Side-chain swaps in a nanobody modelled against UPF0102 protein EA412_04760

The site on UPF0102 protein EA412_04760, from Bacteroidota, posed a problem of mixed chemistry. Its strands and loops placed aliphatic and aromatic side chains among lysine and glutamate, so a binder had to cover nonpolar surface while accommodating charges of both signs. Nothing was measured experimentally; all structures and binding effects were computational predictions.

Target sequence, possibly one domain of the protein: MSMENLEKGKKGEKLAKEYLLNKGYSIIAENWRSGRSEIDIIAKIENTLVFAEVKTRSTDYFGHPEESIGKQKKKMLQRGANNFLEDYAFEVEVRFDVISIIITNTQRKIYHIEDAFFMIEDDEGFRSVD

Starting nanobody: QVQLQESGGGLVQAGGSLRLSCAASGSIIRIIVVDWDRQAPGKQRELVATINAEGTTNYADSVKGRFTISRDNAKNTVYLQMNSLKPEDTAVYYCNALILSGGRRLRFYWGQGTQVTVSS

Residues were numbered sequentially along each chain, without an antibody numbering scheme. Every swap was made in the binder, on the best design so far, called the baseline. At the start, the binder's CDR1 and CDR2 lay against a strand carrying target Ser26 and Ile28, while CDR3 ran alongside the loop from target Tyr88 to Val92. Binder Asp35 formed a salt bridge with target Lys44.

Step 1, Asn96Glu in CDR3, underperformed the baseline by a wide margin in silico. Asn96 had hydrogen-bonded to target Lys44. Although glutamate could in principle pair with lysine, the variant yielded no reliable binding pose.

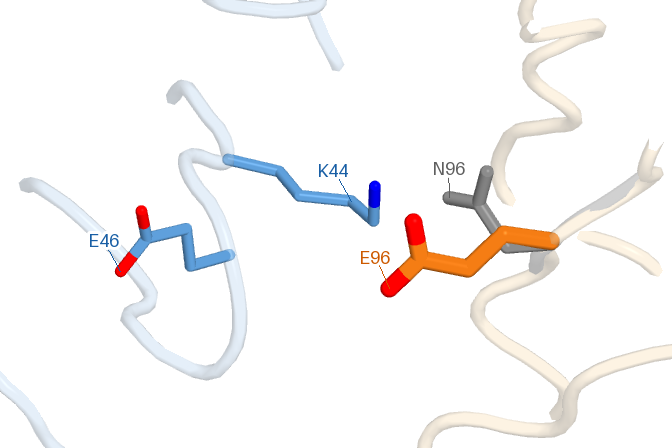
Asn96Glu near target Lys44 and Glu46, with the old side chain gray, the new one orange and target residues blue. In every panel, a dashed line is a polar contact in that particular model; the description keeps to bonds found in a majority of the models.

Step 2 combined Leu98Ala, Arg105Asn and Arg107Lys in CDR3 and roughly matched the baseline. Position 98 only grazed the target before and after. Asn105 gave up a salt bridge to target Glu91, whereas Lys107 preserved another, suggesting that one positive partner might suffice. The swaps were not kept.

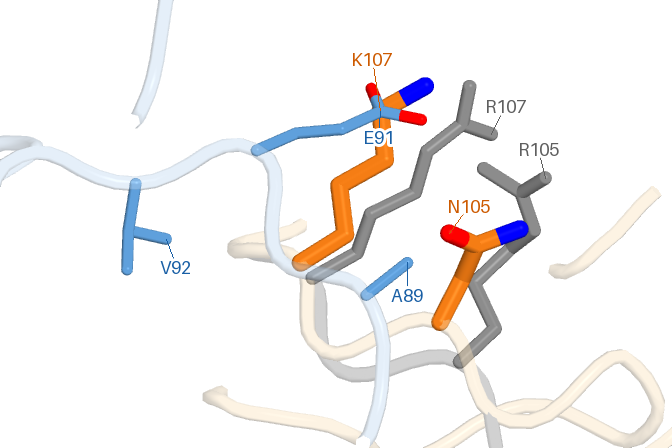
Arg105Asn and Arg107Lys with target Ala89, Glu91 and Val92.

In step 3, Leu100Ile outperformed the baseline in silico and was carried forward. Both isomers packed against target Tyr88, so the contacts did not explain the gain. Branching nearer the backbone may have steadied CDR3 against the aromatic ring.

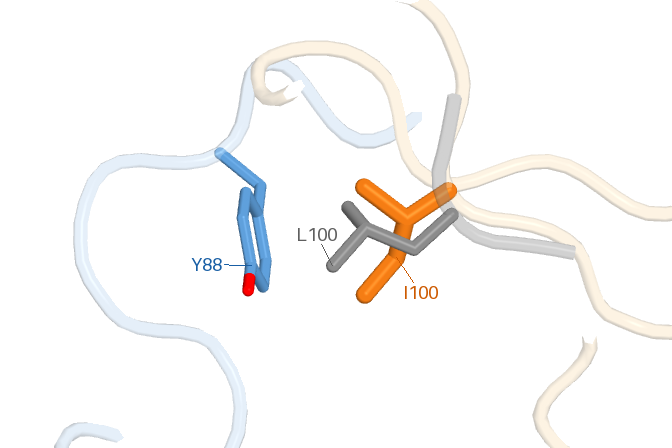
Leu100Ile beside target Tyr88.

Arg30Lys in CDR1, with Gly103Thr and Arg104Gly in CDR3, made little difference in step 4, and the baseline stood. Target Tyr88 lost a hydrogen bond from binder Arg30, a faint touch from position 103 and packing from Leu106. Gly104 retained the backbone hydrogen bond to target Ala89, an interaction that needed no side chain.

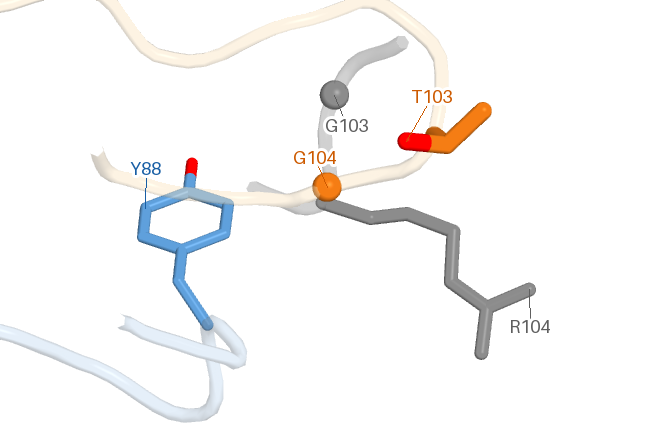
Gly103Thr and Arg104Gly near target Tyr88.

Step 5 introduced Leu106Gly in CDR3, which underperformed. The backbone hydrogen bonds to target Ala89 and Glu91 survived, but leucine's packing against target Tyr88 and Phe90 disappeared. Binder Leu98 now reached Phe90, apparently without making up for the lost nonpolar cover.

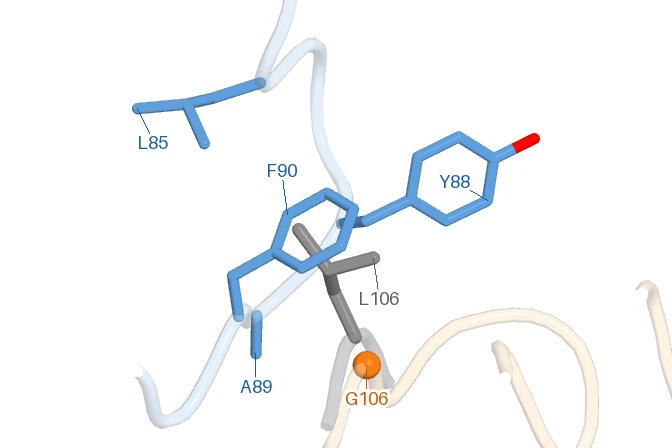
Leu106Gly with target Leu85, Tyr88, Ala89 and Phe90.

With Asn58Val in CDR2, step 6 fell far below the baseline. Asn58 had rested against Leu21 in a target helix. Valine might have seemed a natural partner for leucine, yet no dependable pose emerged; its short, branched shape may have fitted poorly.

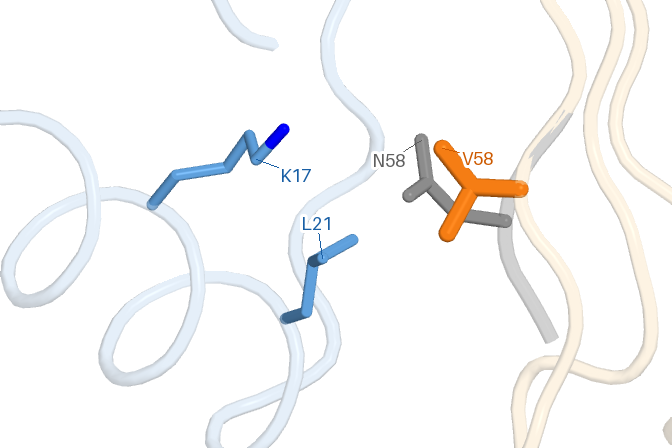
Asn58Val near target Lys17 and Leu21.

Leu106Ile, in step 7, underperformed in silico. Isoleucine kept both backbone hydrogen bonds and the contact with target Phe90 but no longer packed against target Tyr88. Together with the glycine result, this suggested that leucine's shape mattered, although the Tyr88 contact had been lost without clear cost in step 4.

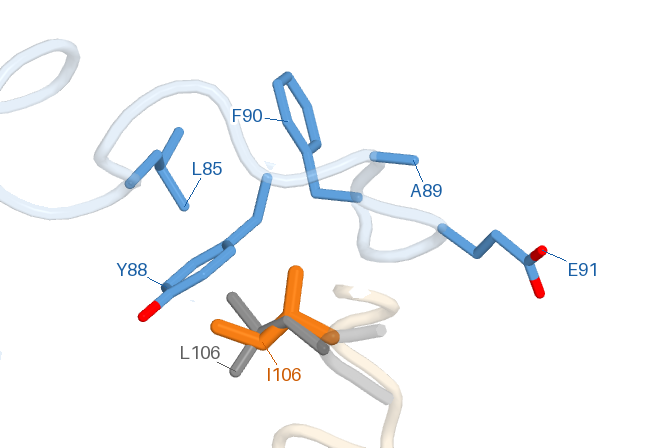
Leu106Ile with target Tyr88, Ala89, Phe90 and Glu91.

Step 8, Ile100Val, performed on a par with the baseline, and isoleucine stayed. Valine still packed against target Tyr88 despite having one carbon fewer. It shared isoleucine's β-branch, consistent with shape mattering more than size here.

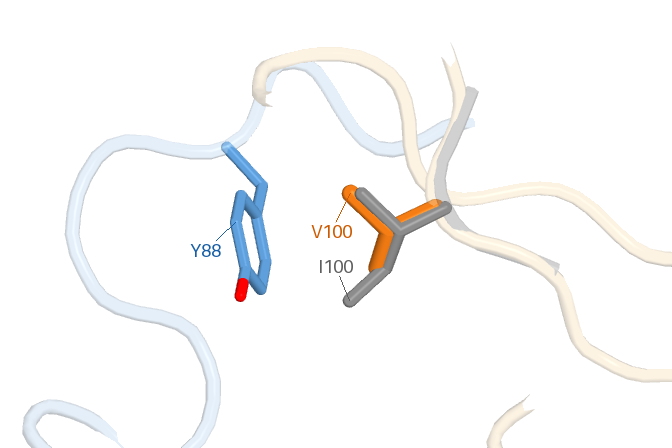
Ile100Val beside target Tyr88.

The CDR3 swap Phe108Lys underperformed severely in step 9. Phe108 had covered target Lys44, Asn47, Thr48 and Val92, and the variant could not be placed with confidence. Removing the ring while bringing a positive charge near Lys44 was a plausible cause.

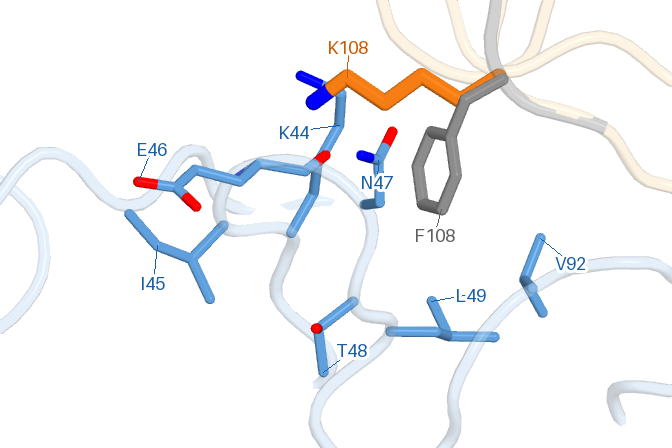
Phe108Lys laid onto the earlier pose, with target Lys44, Asn47, Thr48 and Val92.

Step 10 paired Asn52Tyr in CDR2 with Gly103Leu and fared far worse than the baseline. Asn52 had packed against target Ile28 and hydrogen-bonded to its backbone, while Gly103 had only brushed target Tyr88. No reliable pose remained. Tyrosine may have crowded the strand, but neither swap was tested alone.

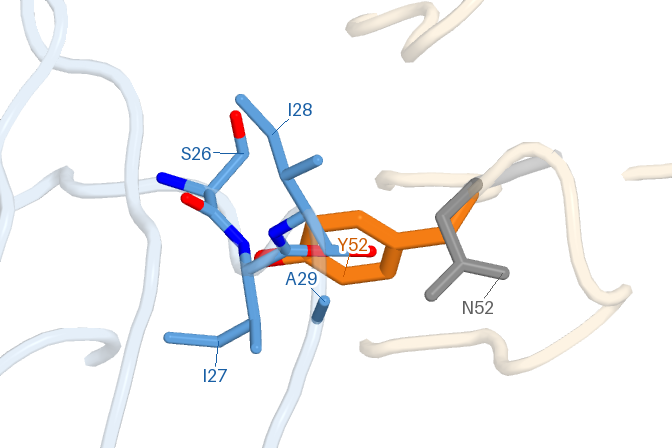
Asn52Tyr laid onto the earlier pose, beside target Ser26 through Ala29.

In step 11, Asn96Ile with Arg104Asp underperformed heavily, again leaving the complex unresolved. Isoleucine could not reproduce the hydrogen bond from Asn96 to target Lys44. Aspartate reversed the charge at a position whose backbone had bonded to target Ala89. Either swap could have been responsible.

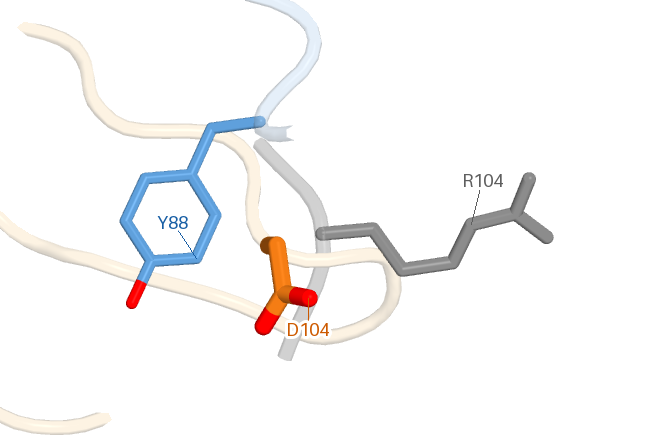
Arg104Asp laid onto the earlier pose, near target Tyr88.

Asn96Gln and Ile100Tyr together underperformed in step 12. The longer amide retained the hydrogen bond to target Lys44, and Tyr100 kept its packing on target Tyr88 while adding a hydrogen bond to the backbone of target Phe84. The contacts therefore left the decline unexplained, though both side chains had grown and may have fitted less comfortably.

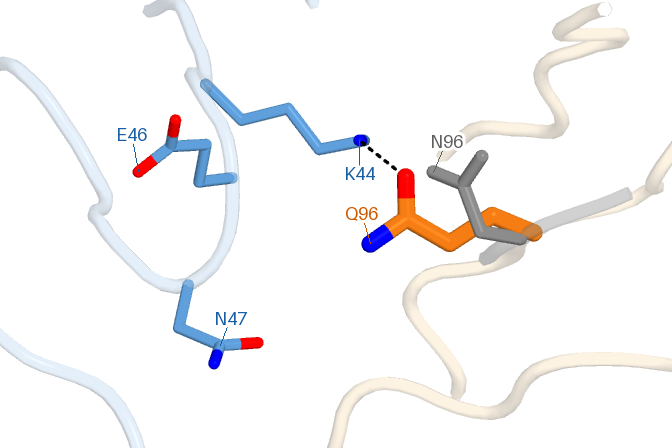
Asn96Gln with target Lys44, Glu46 and Asn47.

Step 13 applied Asn96Glu to the baseline now carrying Ile100, and it underperformed by a large margin. This time a pose was obtained, with the hydrogen bond to target Lys44 replaced by packing and a salt bridge. With binder Asp35 already paired to that lysine and target Glu46 nearby, another carboxylate may have cost more in repulsion and desolvation than it returned.

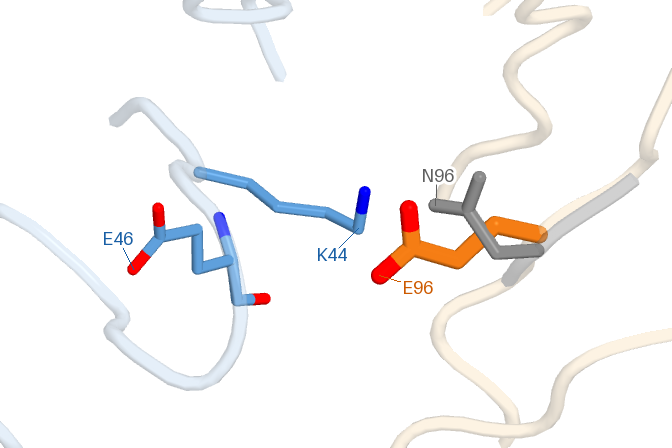
Asn96Glu with target Lys44 and Glu46.

Step 14 combined Asn58Trp with Phe108Asn, outperformed the baseline in silico and replaced it. Trp58 kept the contact with target Leu21, offering a broad ring to the helix. Asn108 traded phenylalanine's packing for a hydrogen bond to target Lys44. Binder Val33 and Leu98 also packed against that lysine, and Asn52 gained a hydrogen bond to the backbone of target Ile27. Credit could not be divided between the swaps, but position 108 evidently did not require a ring.

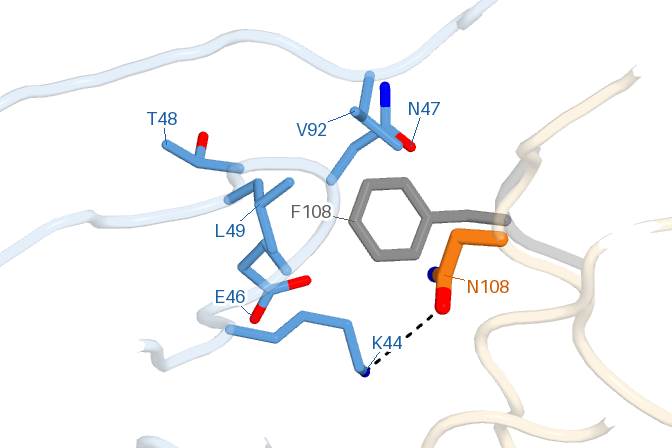
Phe108Asn with target Lys44, Glu46, Asn47, Thr48 and Val92.

Asn108Arg, in step 15, underperformed drastically. The neutral amide had hydrogen-bonded to target Lys44, whereas arginine gave no trustworthy pose. Both long, positive side chains tried here had now fared badly, pointing to repulsion from Lys44 or a poor steric fit.

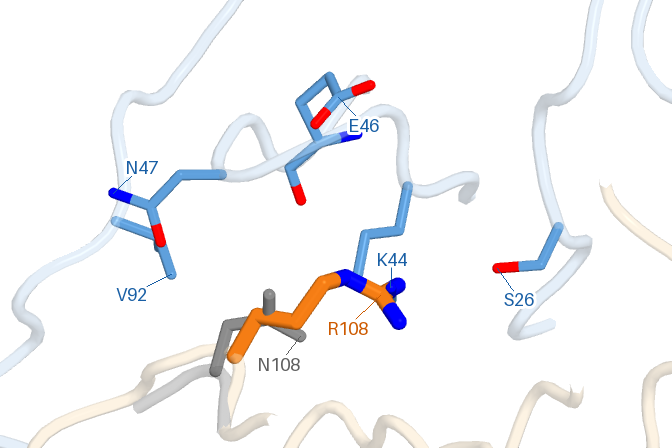
Asn108Arg laid onto the earlier pose, with target Lys44, Glu46 and Asn47.

In step 16, Ile32Leu in CDR1 with Leu98Phe and Arg104Gly outperformed the baseline, and all three were kept. Leu32 added target Phe84 to its contact with target Ile28. Phe98 extended its packing from target Lys44 to Asn47, Thr48, Leu49 and Val92, much of the patch once covered by Phe108. Gly104 preserved the backbone bond to target Ala89. Binder Arg30 exchanged its hydrogen bond to target Tyr88 for a salt bridge with target Glu86, and binder Ile29 packed on Tyr88 as Leu106 left it. Asn108 lost its bond to Lys44. Broader nonpolar packing probably helped, though no swap was isolated.

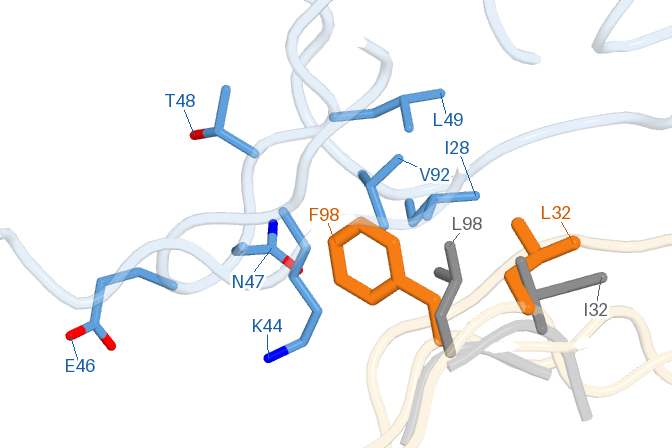
Ile32Leu and Leu98Phe with target Ile28, Lys44, Asn47, Thr48, Leu49 and Val92.

Step 17, Val33Tyr with Asp35Phe in CDR1, underperformed sharply. Val33 had packed against target Ile28 and Lys44, while Asp35 had supplied a hydrogen bond to target Ser26 and the salt bridge to Lys44. The variant had no credible pose, perhaps because two rings crowded the interface and deprived the lysine of its countercharge.

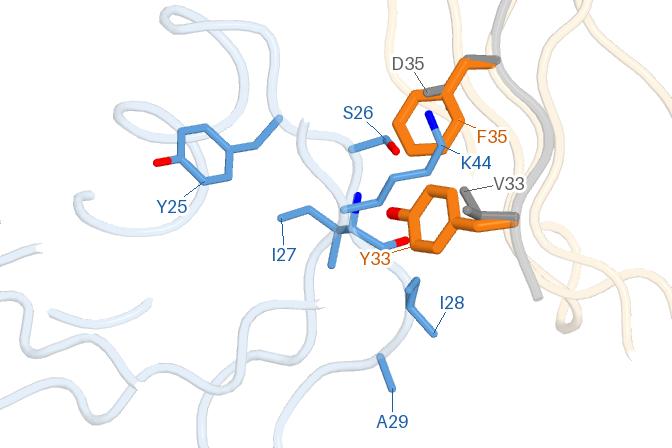
Val33Tyr and Asp35Phe laid onto the earlier pose, with target Ser26, Ile28 and Lys44.

The best design was that of step 16, carrying Ile32Leu, Asn58Trp, Leu98Phe, Leu100Ile, Arg104Gly and Phe108Asn. It far outperformed the starting nanobody in silico, with a confidently predicted interface.

Final nanobody: QVQLQESGGGLVQAGGSLRLSCAASGSIIRILVVDWDRQAPGKQRELVATINAEGTTWYADSVKGRFTISRDNAKNTVYLQMNSLKPEDTAVYYCNAFIISGGGRLRNYWGQGTQVTVSS

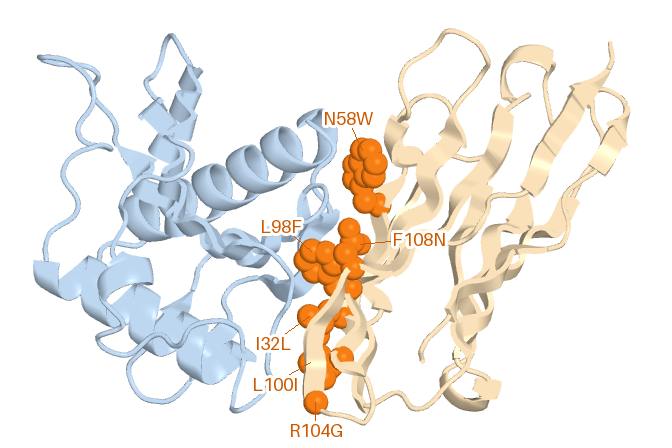
The final complex, with the target pale blue, the binder pale orange and side chains that differ from the start as orange spheres.

Overall, the predictions favored surrounding target Lys44 with one carboxylate, binder Asp35, a short neutral amide, Asn96, and nonpolar packing from Val33 and Phe98. Nearby, they favored Asn108, which ended up hydrogen-bonded to the backbone of target Glu46. Along the target strand carrying Ile28, the preferred binder had compact Val33 and Asn52, with Leu32 reaching toward target Phe84 and Trp58 against target Leu21. Support for Leu32, Trp58, Phe98 and Asn108 came only from combined swaps.

At the target loop from Tyr88 to Val92, the predictions favored backbone pairing through binder positions 104 and 106, leucine at 106, and isoleucine or valine at 100, while retaining a positive partner for target Glu91. They disfavored glutamate at binder position 96, lysine or arginine at 108, valine at 58, and glycine or isoleucine at 106. Less certainly, they argued against aromatic bulk at 33, 35 and 52.